# A minibinder against a PTS EIIB type-4 domain-containing protein

The target is a PTS EIIB type-4 domain-containing protein from Bacillota.

Target sequence: MIMTLRIDERLIHGQVIATWLKSLSISHIIVANDAAAKDEVLQKTLKMVLPPEQKCLMKGVEDAIRILRDPRCDDMRILLVTANPADAYSLVKSVKGIPEVNLANYGSITKAKVQGKVTVSGMVYLDSEDIEATNALIGTGIPVFTQKTPSDPKKKLTHIS

Starting binder sequence: PKTLREFVRELALKEFGKSLSDEAADYVAELFLRVFGLDPDIYNVDDMTDYQKDILKRIIPLF

Predicted starting complex, target first:
């Protein structure tokens, strides 16, 4: 069972991810990202900050879709992670049973992150292409919100002008 | 003050006898900043915790 879809451009973000794993009693992390799926060094590095026994699969988006359609996922507690709103849209359109999307951390990696971008939260900055993808995601009817930690209030997102 | 690239190169040489290229040192630094959610524009190597340094020592041998 997919507990939530997390958009995090860093994919696995240190101590914040551990808090979510505990809060949601996650058995498996599935990362859907094409670049990470082919970068063995990145995969090993990201797994270093997870709890030692945490199960984590890092797959391309299409491979993740195929895995998530397998009935064996019904008995798991899955944290689904992707890096950007466009890939989140692809997952929501192709995979049944995604209950919600947390737009958690996006748009802050580069020095251009604040200029010309819309600030959604202190962790989320969107350019025009990202706004289009985020609005498409909201338009599916799936709940989209921002929430940094499990103890923070969910802030539901509606269409961004 | 020492840059993260310079710190990585020195640590690789000191701990593992490895002479990293500029490209390798930059990628190690990028991975380090990524897993700890650190801003490359403001991060100071002098703030590195013992835990962060241990993780960095585990990244370097991957190269």
């Amino acid at each position: 069972m997919i507990m939530t879809l997390r958009i995090d451009e860093r994919l696995i973000h240190g101590q914040v991810i551990a808090t979510w794993l505990k809060s949601l009693s996650i058995s498996h992390i599935i990362v859907a990202n094409d670049a990470a799926a082919k970068d063995e060094v990145l995969q090993k590095t990201l797994k270093m900050v997870l709890p030692p026994e945490q199960k984590c699969l890092m797959k391309g988006v299409e491979d993740a879709i195929r895995i998530l359609r397998d009935p064996r996922c019904d008995d798991m507690r899955i944290l689904l992670v992707t890096a950007n709103p466009a890939d989140a849209y692809s997952l929501v359109k192709s995979v049944k049973g995604i209950p919600e999307v947390n737009l958690a951390n996006y748009g802050s990696i580069t020095k251009a992150k604040v200029q010309g971008k819309v600030t959604v939260s202190g962790m989320v900055y969107l350019d025009s292409e990202d706004i289009e993808a985020t609005n498409a995601l909201i338009g599916t009817g799936i709940p989209v919100f921002t929430q940094k930690t499990p103890s923070d209030p969910k802030k539901k997102l509606t269409h961004i002008s | 003050p020492k840059t993260l690239r310079e710190f990585v190169r020195e640590l690789a040489l000191k701990e593992f006898g490895k002479s990293l290229s500029d490209e390798a040192a930059d990628y190690v630094a990028e991975l380090f900043l990524r897993v700890f959610g650190l801003d490359p524009d403001i991060y100071n190597v002098d703030d590195m915790t013992d835990y962060q340094k241990d993780i960095l020592k585990r990244i370097i041998p991957l190269f």

All structures and binding outcomes here come from computation, not measurement.

## Ile55Phe

The Ile55Phe mutant is predicted to bind worse than the template, the best design so far, which is replaced only when a mutant improves on it. Ile55, in the binder's third helix, rests against target Met48. The mutant cannot be placed reliably on the target, perhaps because the rigid ring is too bulky.

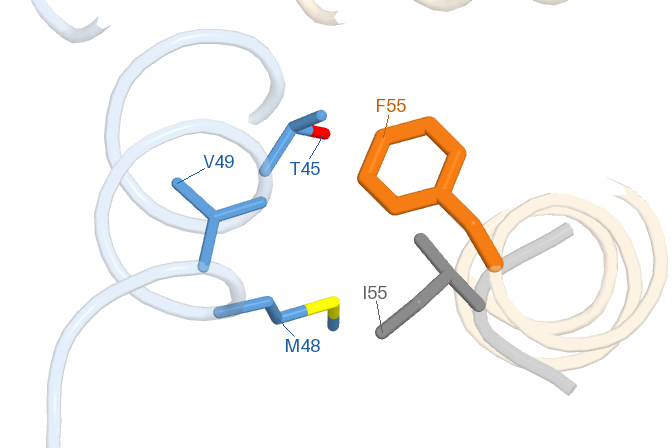
Ile55Phe, with the old side chain in gray, the new one in orange, and target Thr45, Met48 and Val49 in blue. Here and below, any dashes link polar atoms that lie close in one sampled model; the description keeps to bonds found in a majority of the models.

## Val35Asn

The predicted effect of Val35Asn is weaker binding. Val35, in the second helix, nestles against target Thr45, Leu46 and Val49, while its backbone hydrogen-bonds to that of target Gly14. The mutant's binding mode is uncertain, but a polar amide plausibly suits this largely nonpolar patch poorly.

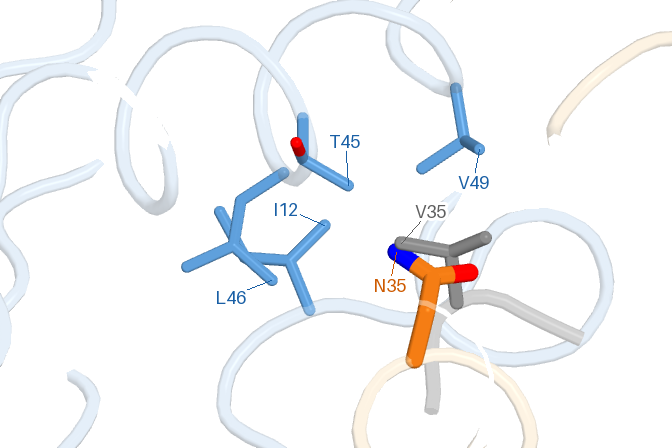
Val35Asn beside target Ile12, Thr45, Leu46 and Val49.

## Val35Thr

The binder with Val35Thr is expected to bind less avidly than the template, and no dependable complex emerges. Threonine keeps valine's branched shape but trades a methyl for a hydroxyl, which suggests that the patch around target Leu46 and Val49 requires nonpolar character as well as fit.

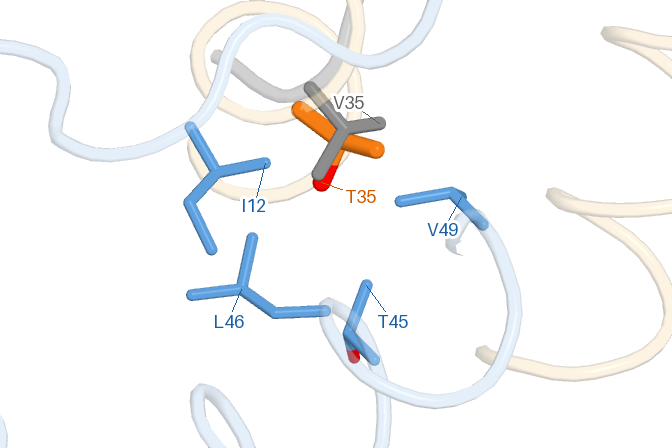
Val35Thr beside target Ile12, Thr45, Leu46 and Val49.

## Phe36Tyr

After Phe36Tyr, the predicted affinity is lower. Phe36, at the end of the second helix, only grazes target His13, and the mutant's placement is unresolved. So slight a contact does not explain the cost of an added hydroxyl.

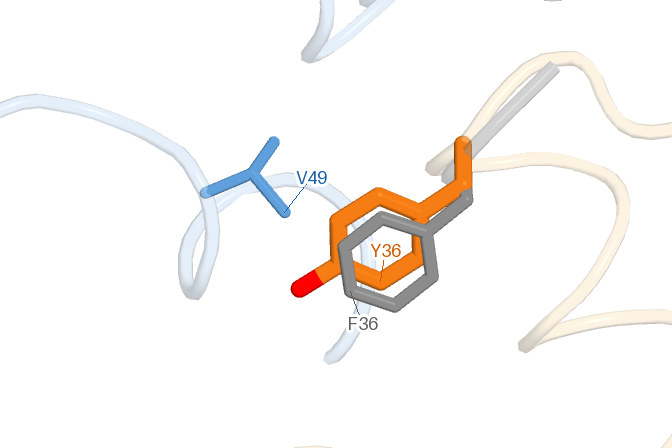
Phe36Tyr with target Val49.

## Asp39Asn

Between the template and the Asp39Asn mutant, the prediction favors neither. Neither residue makes a lasting contact with the target from this binder loop, so removing the charge appears to matter little.

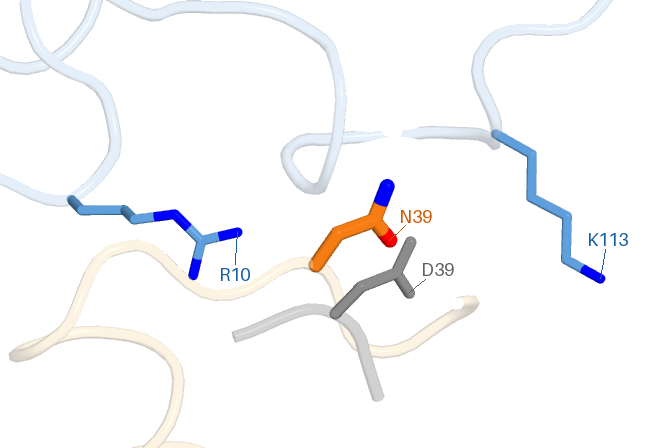
Binder mutation Asp39Asn with target Arg10 and Lys113.

## Leu31Glu

The binder is changed by Leu31Glu, and severe impairment of binding is predicted. Leu31, in the second helix, lies against target Leu42 and Thr45. The mutant finds no convincing arrangement on the target, probably because glutamate removes a hydrophobic contact and brings a charge that is costly to bury.

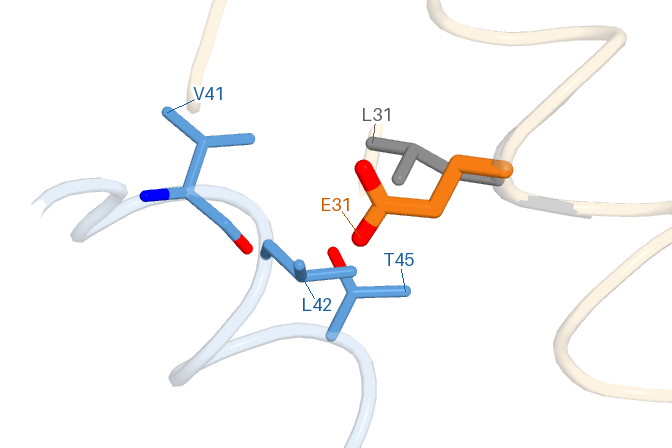
Leu31Glu laid onto the template's pose, with target Val41, Leu42 and Thr45.

## Phe63Trp

Compared with the template, the Phe63Trp mutant is computed to bind worse. Phe63, the binder's last residue, leans on target Val41. The larger indole may not fit there, although the mutant complex is too uncertain to show this.

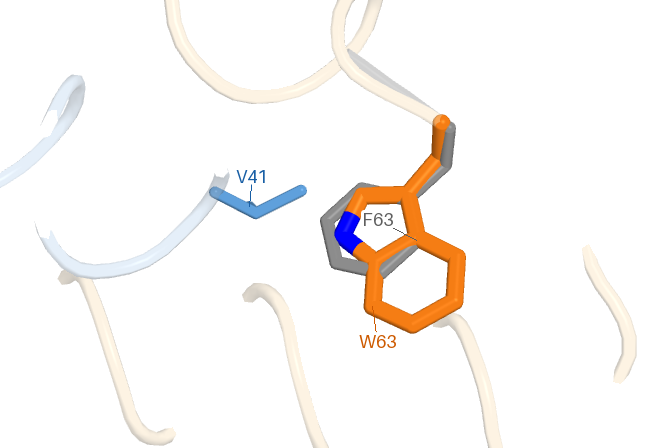
Phe63Trp with target Val41.

## Val35Lys

The expected effect of Val35Lys is much weaker binding. A long, charged side chain replaces the valine seated against target Thr45, Leu46 and Val49, and no reliable docking results. As with asparagine and threonine, polarity seems unwelcome, with charge and length probably adding to the penalty.

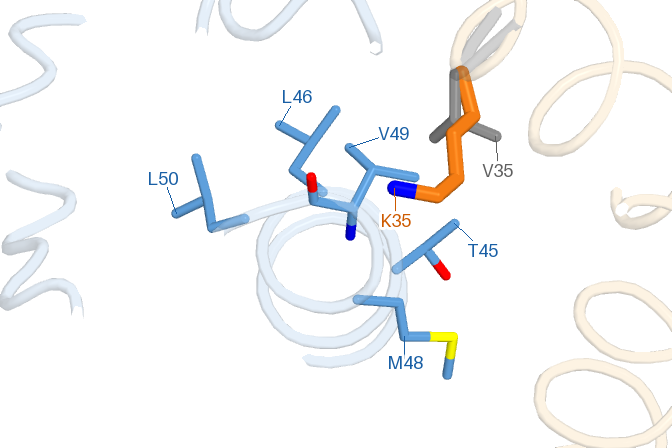
Val35Lys laid onto the template's pose, with target Thr45, Leu46, Met48, Val49 and Leu50.

## Asp39Gln

With Asp39Gln, the binder is predicted to bind about as avidly as the template. Glutamine reaches far enough from the loop to brush target Arg10 and Ser108, whereas aspartate has no steady partner. Such light contact apparently adds little.

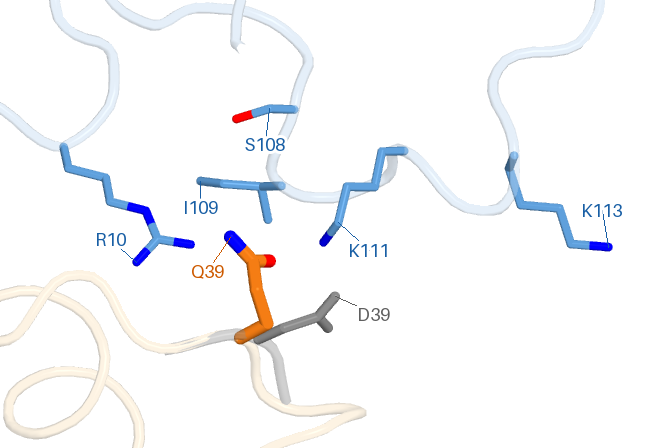
Binder mutation Asp39Gln with target Arg10, Ser108, Ile109, Lys111 and Lys113.

## Ile59Val

After Ile59Val, the modelled affinity is about the same. Though one carbon smaller, valine preserves this third-helix position's packing against target Thr45 and Met48. Elsewhere, binder Tyr27 gains contact with target Val41 while binder Arg34 loses contact with target Leu42. The template keeps isoleucine.

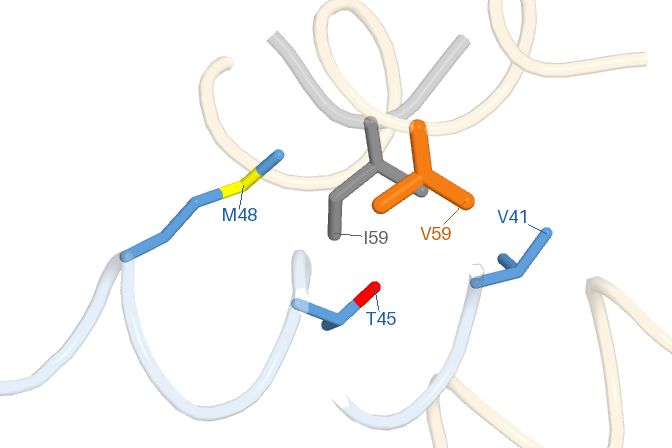
Ile59Val with target Val41, Thr45 and Met48.

## Arg58Met

Of the template and the Arg58Met mutant, the better predicted binder is the template. Arg58, in the third helix, lies against target Met48. Methionine could in principle pack similarly, yet the mutant has no well-defined position on the target, so the contacts leave the loss unexplained.

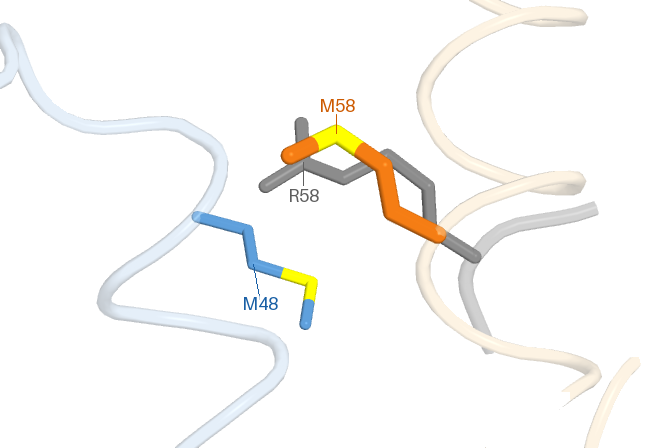
Arg58Met with target Met48.

## Asp39Tyr

The binder is changed by Asp39Tyr, and a large enhancement of binding is predicted. Unlike aspartate, tyrosine packs against target Ser108 and Ile109 and hydrogen-bonds to Ser108. Hydrogen bonds also appear from the backbones of binder Leu33 and Leu38 to target Arg10, and from binder Arg34 to the backbone of Arg10.

The ring offers a broad surface that asparagine and glutamine lack, and it may settle this stretch of the binder against the target's loops. This mutant becomes the template.

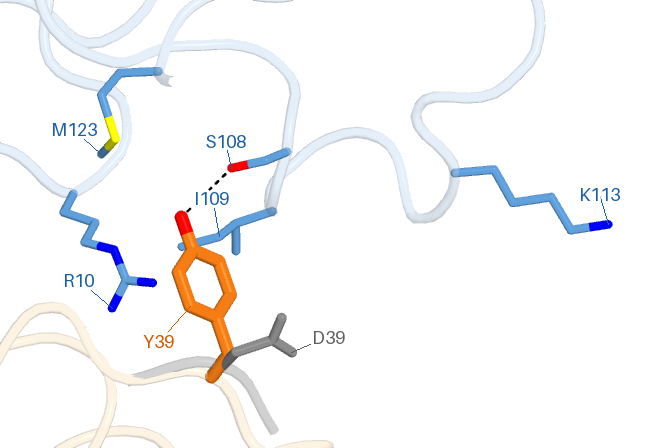
Binder mutation Asp39Tyr with target Arg10, Ser108, Ile109, Lys113 and Met123.

## Gly37Glu

Against the new template, the Gly37Glu mutant is predicted to bind far worse. Gly37, in the loop after the second helix, lightly touches target Arg10 and His13. The mutant yields no trustworthy complex despite the positive arginine nearby. There may be no room for a side chain, or the turn may need backbone angles that favor glycine.

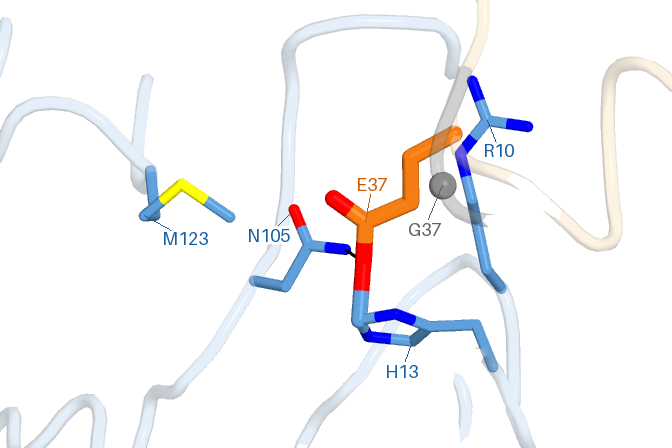
Gly37Glu with target Arg10, His13, Asn105 and Met123.

## Tyr27Phe

Tyr27Phe is expected to make binding much weaker. Tyr27, in the second helix, hydrogen-bonds to the target's Asp39. Although the mutant cannot be positioned with certainty, phenylalanine lacks only the hydroxyl, which points to that bond as an important anchor.

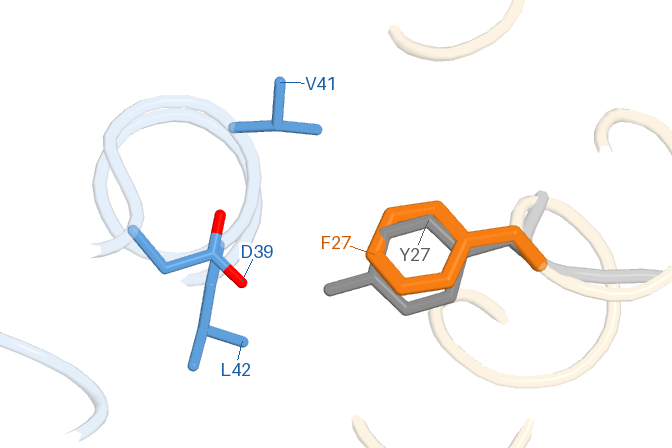
Tyr27Phe laid onto the template's pose, with target Asp39, Val41 and Leu42.

## Ile42Thr

The binder with Ile42Thr is predicted to bind more avidly than the template. Neither residue at this loop position steadily touches the target, so contacts do not account for the gain. The mutation joins Asp39Tyr in the template.

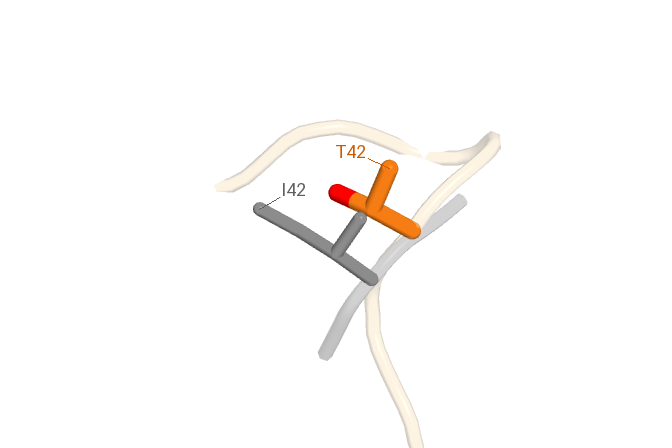
Ile42Thr, with no target residue close enough to be drawn.

## Tyr27Arg

After Tyr27Arg, the computed affinity is higher. The hydrogen bond to target Asp39 becomes a salt bridge. Taken with the phenylalanine result, this suggests that the carboxylate wants a hydrogen-bond donor, preferably a positively charged one, and that the ring is dispensable. Arg27 is carried forward.

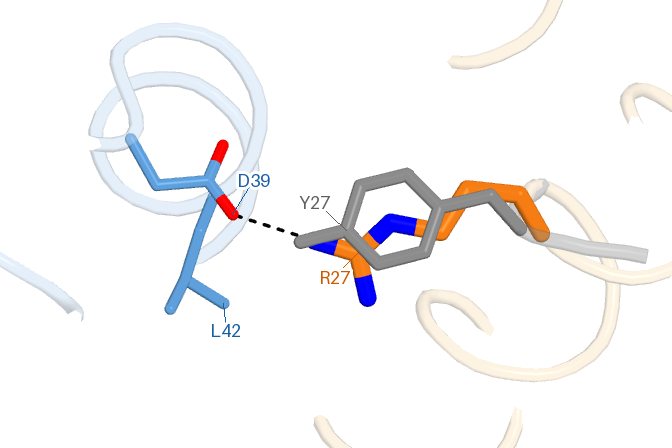
Tyr27Arg with target Asp39 and Leu42.

## Tyr39Asp

Between the template and the Tyr39Asp mutant, predicted binding favors the template. Here binder Tyr39 packs against target Ile109, without its earlier bond to Ser108. The restored aspartate merely skims target Arg10, Ile109, Thr110 and Lys111, supporting the inference that tyrosine contributes through packing.

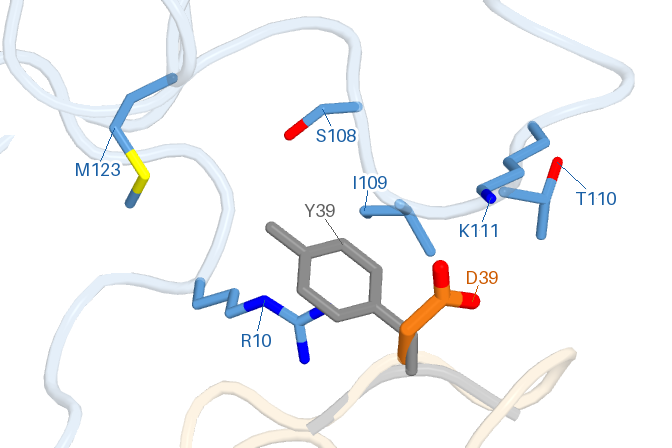
Tyr39Asp with target Arg10, Ser108, Ile109, Thr110, Lys111 and Met123.

## Arg58Tyr

The mutation Arg58Tyr brings a predicted impairment of binding. Tyrosine meets target Met48 just as arginine does, so the contacts offer no explanation. Since methionine also fares worse, arginine's charge may matter.

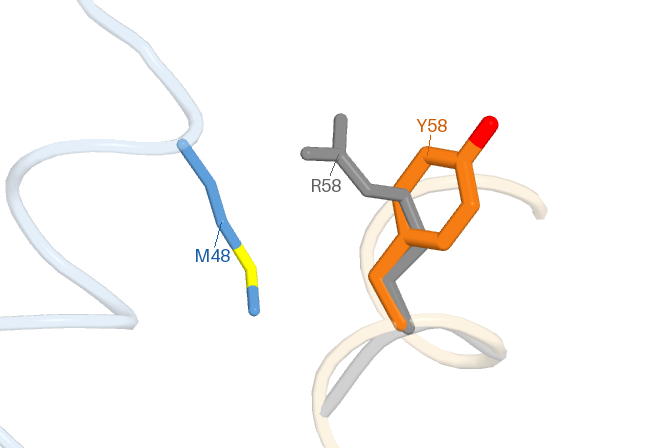
Arg58Tyr with target Met48.

## Phe36Leu

The Phe36Leu mutant is computed to bind about as well as the template. In this template, Phe36 rests on target Val49. Leucine gives up that contact, and binder Leu31 loses its contact with target Thr45, apparently at little cost. The template keeps phenylalanine.

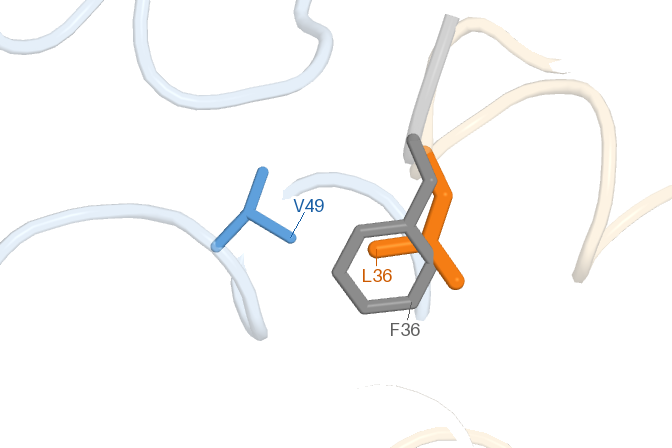
Phe36Leu with target Val49.

## The final design

The best design carries Tyr27Arg, Asp39Tyr and Ile42Thr. It is predicted to bind far better than the starting binder, and its interface is modelled with confidence.

Final binder sequence: PKTLREFVRELALKEFGKSLSDEAADRVAELFLRVFGLYPDTYNVDDMTDYQKDILKRIIPLF

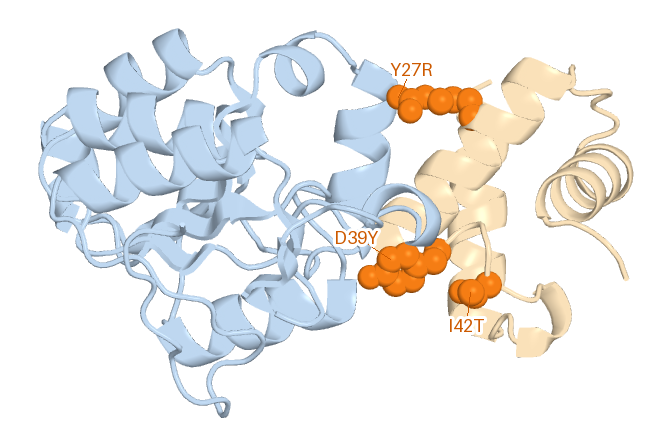
The final complex, with the target in pale blue, the binder in pale orange, and the side chains changed by Tyr27Arg, Asp39Tyr and Ile42Thr as orange spheres.

## What this target wants from a binder

The predictions favor largely nonpolar packing along the target helix from Val41 to Val49. Binder Leu31 and Val35 supply it from the second helix, joined by Ile55, Arg58, Ile59 and Leu62 from the third and by the terminal Phe63. Valine is tolerated at binder position 59, and leucine at 36.

Around this core, they favor a hydrogen-bond donor at binder position 27 facing target Asp39, with arginine the best of those tried, and tyrosine at binder position 39 against target Ile109. Hydrogen bonds involving backbone atoms tie binder residues 33, 34 and 38 to target Arg10, and residue 35 to target Gly14. Threonine is preferred to isoleucine at binder position 42, for no evident interfacial reason.

The changes most strongly disfavored in the binder are glutamate at 31, lysine at 35, glutamate in place of Gly37 and loss of the donor at 27. The predictions also weigh against neutral polar residues at 35, tyrosine at 36, bulkier aromatics at 55 and 63, and methionine or tyrosine in place of Arg58.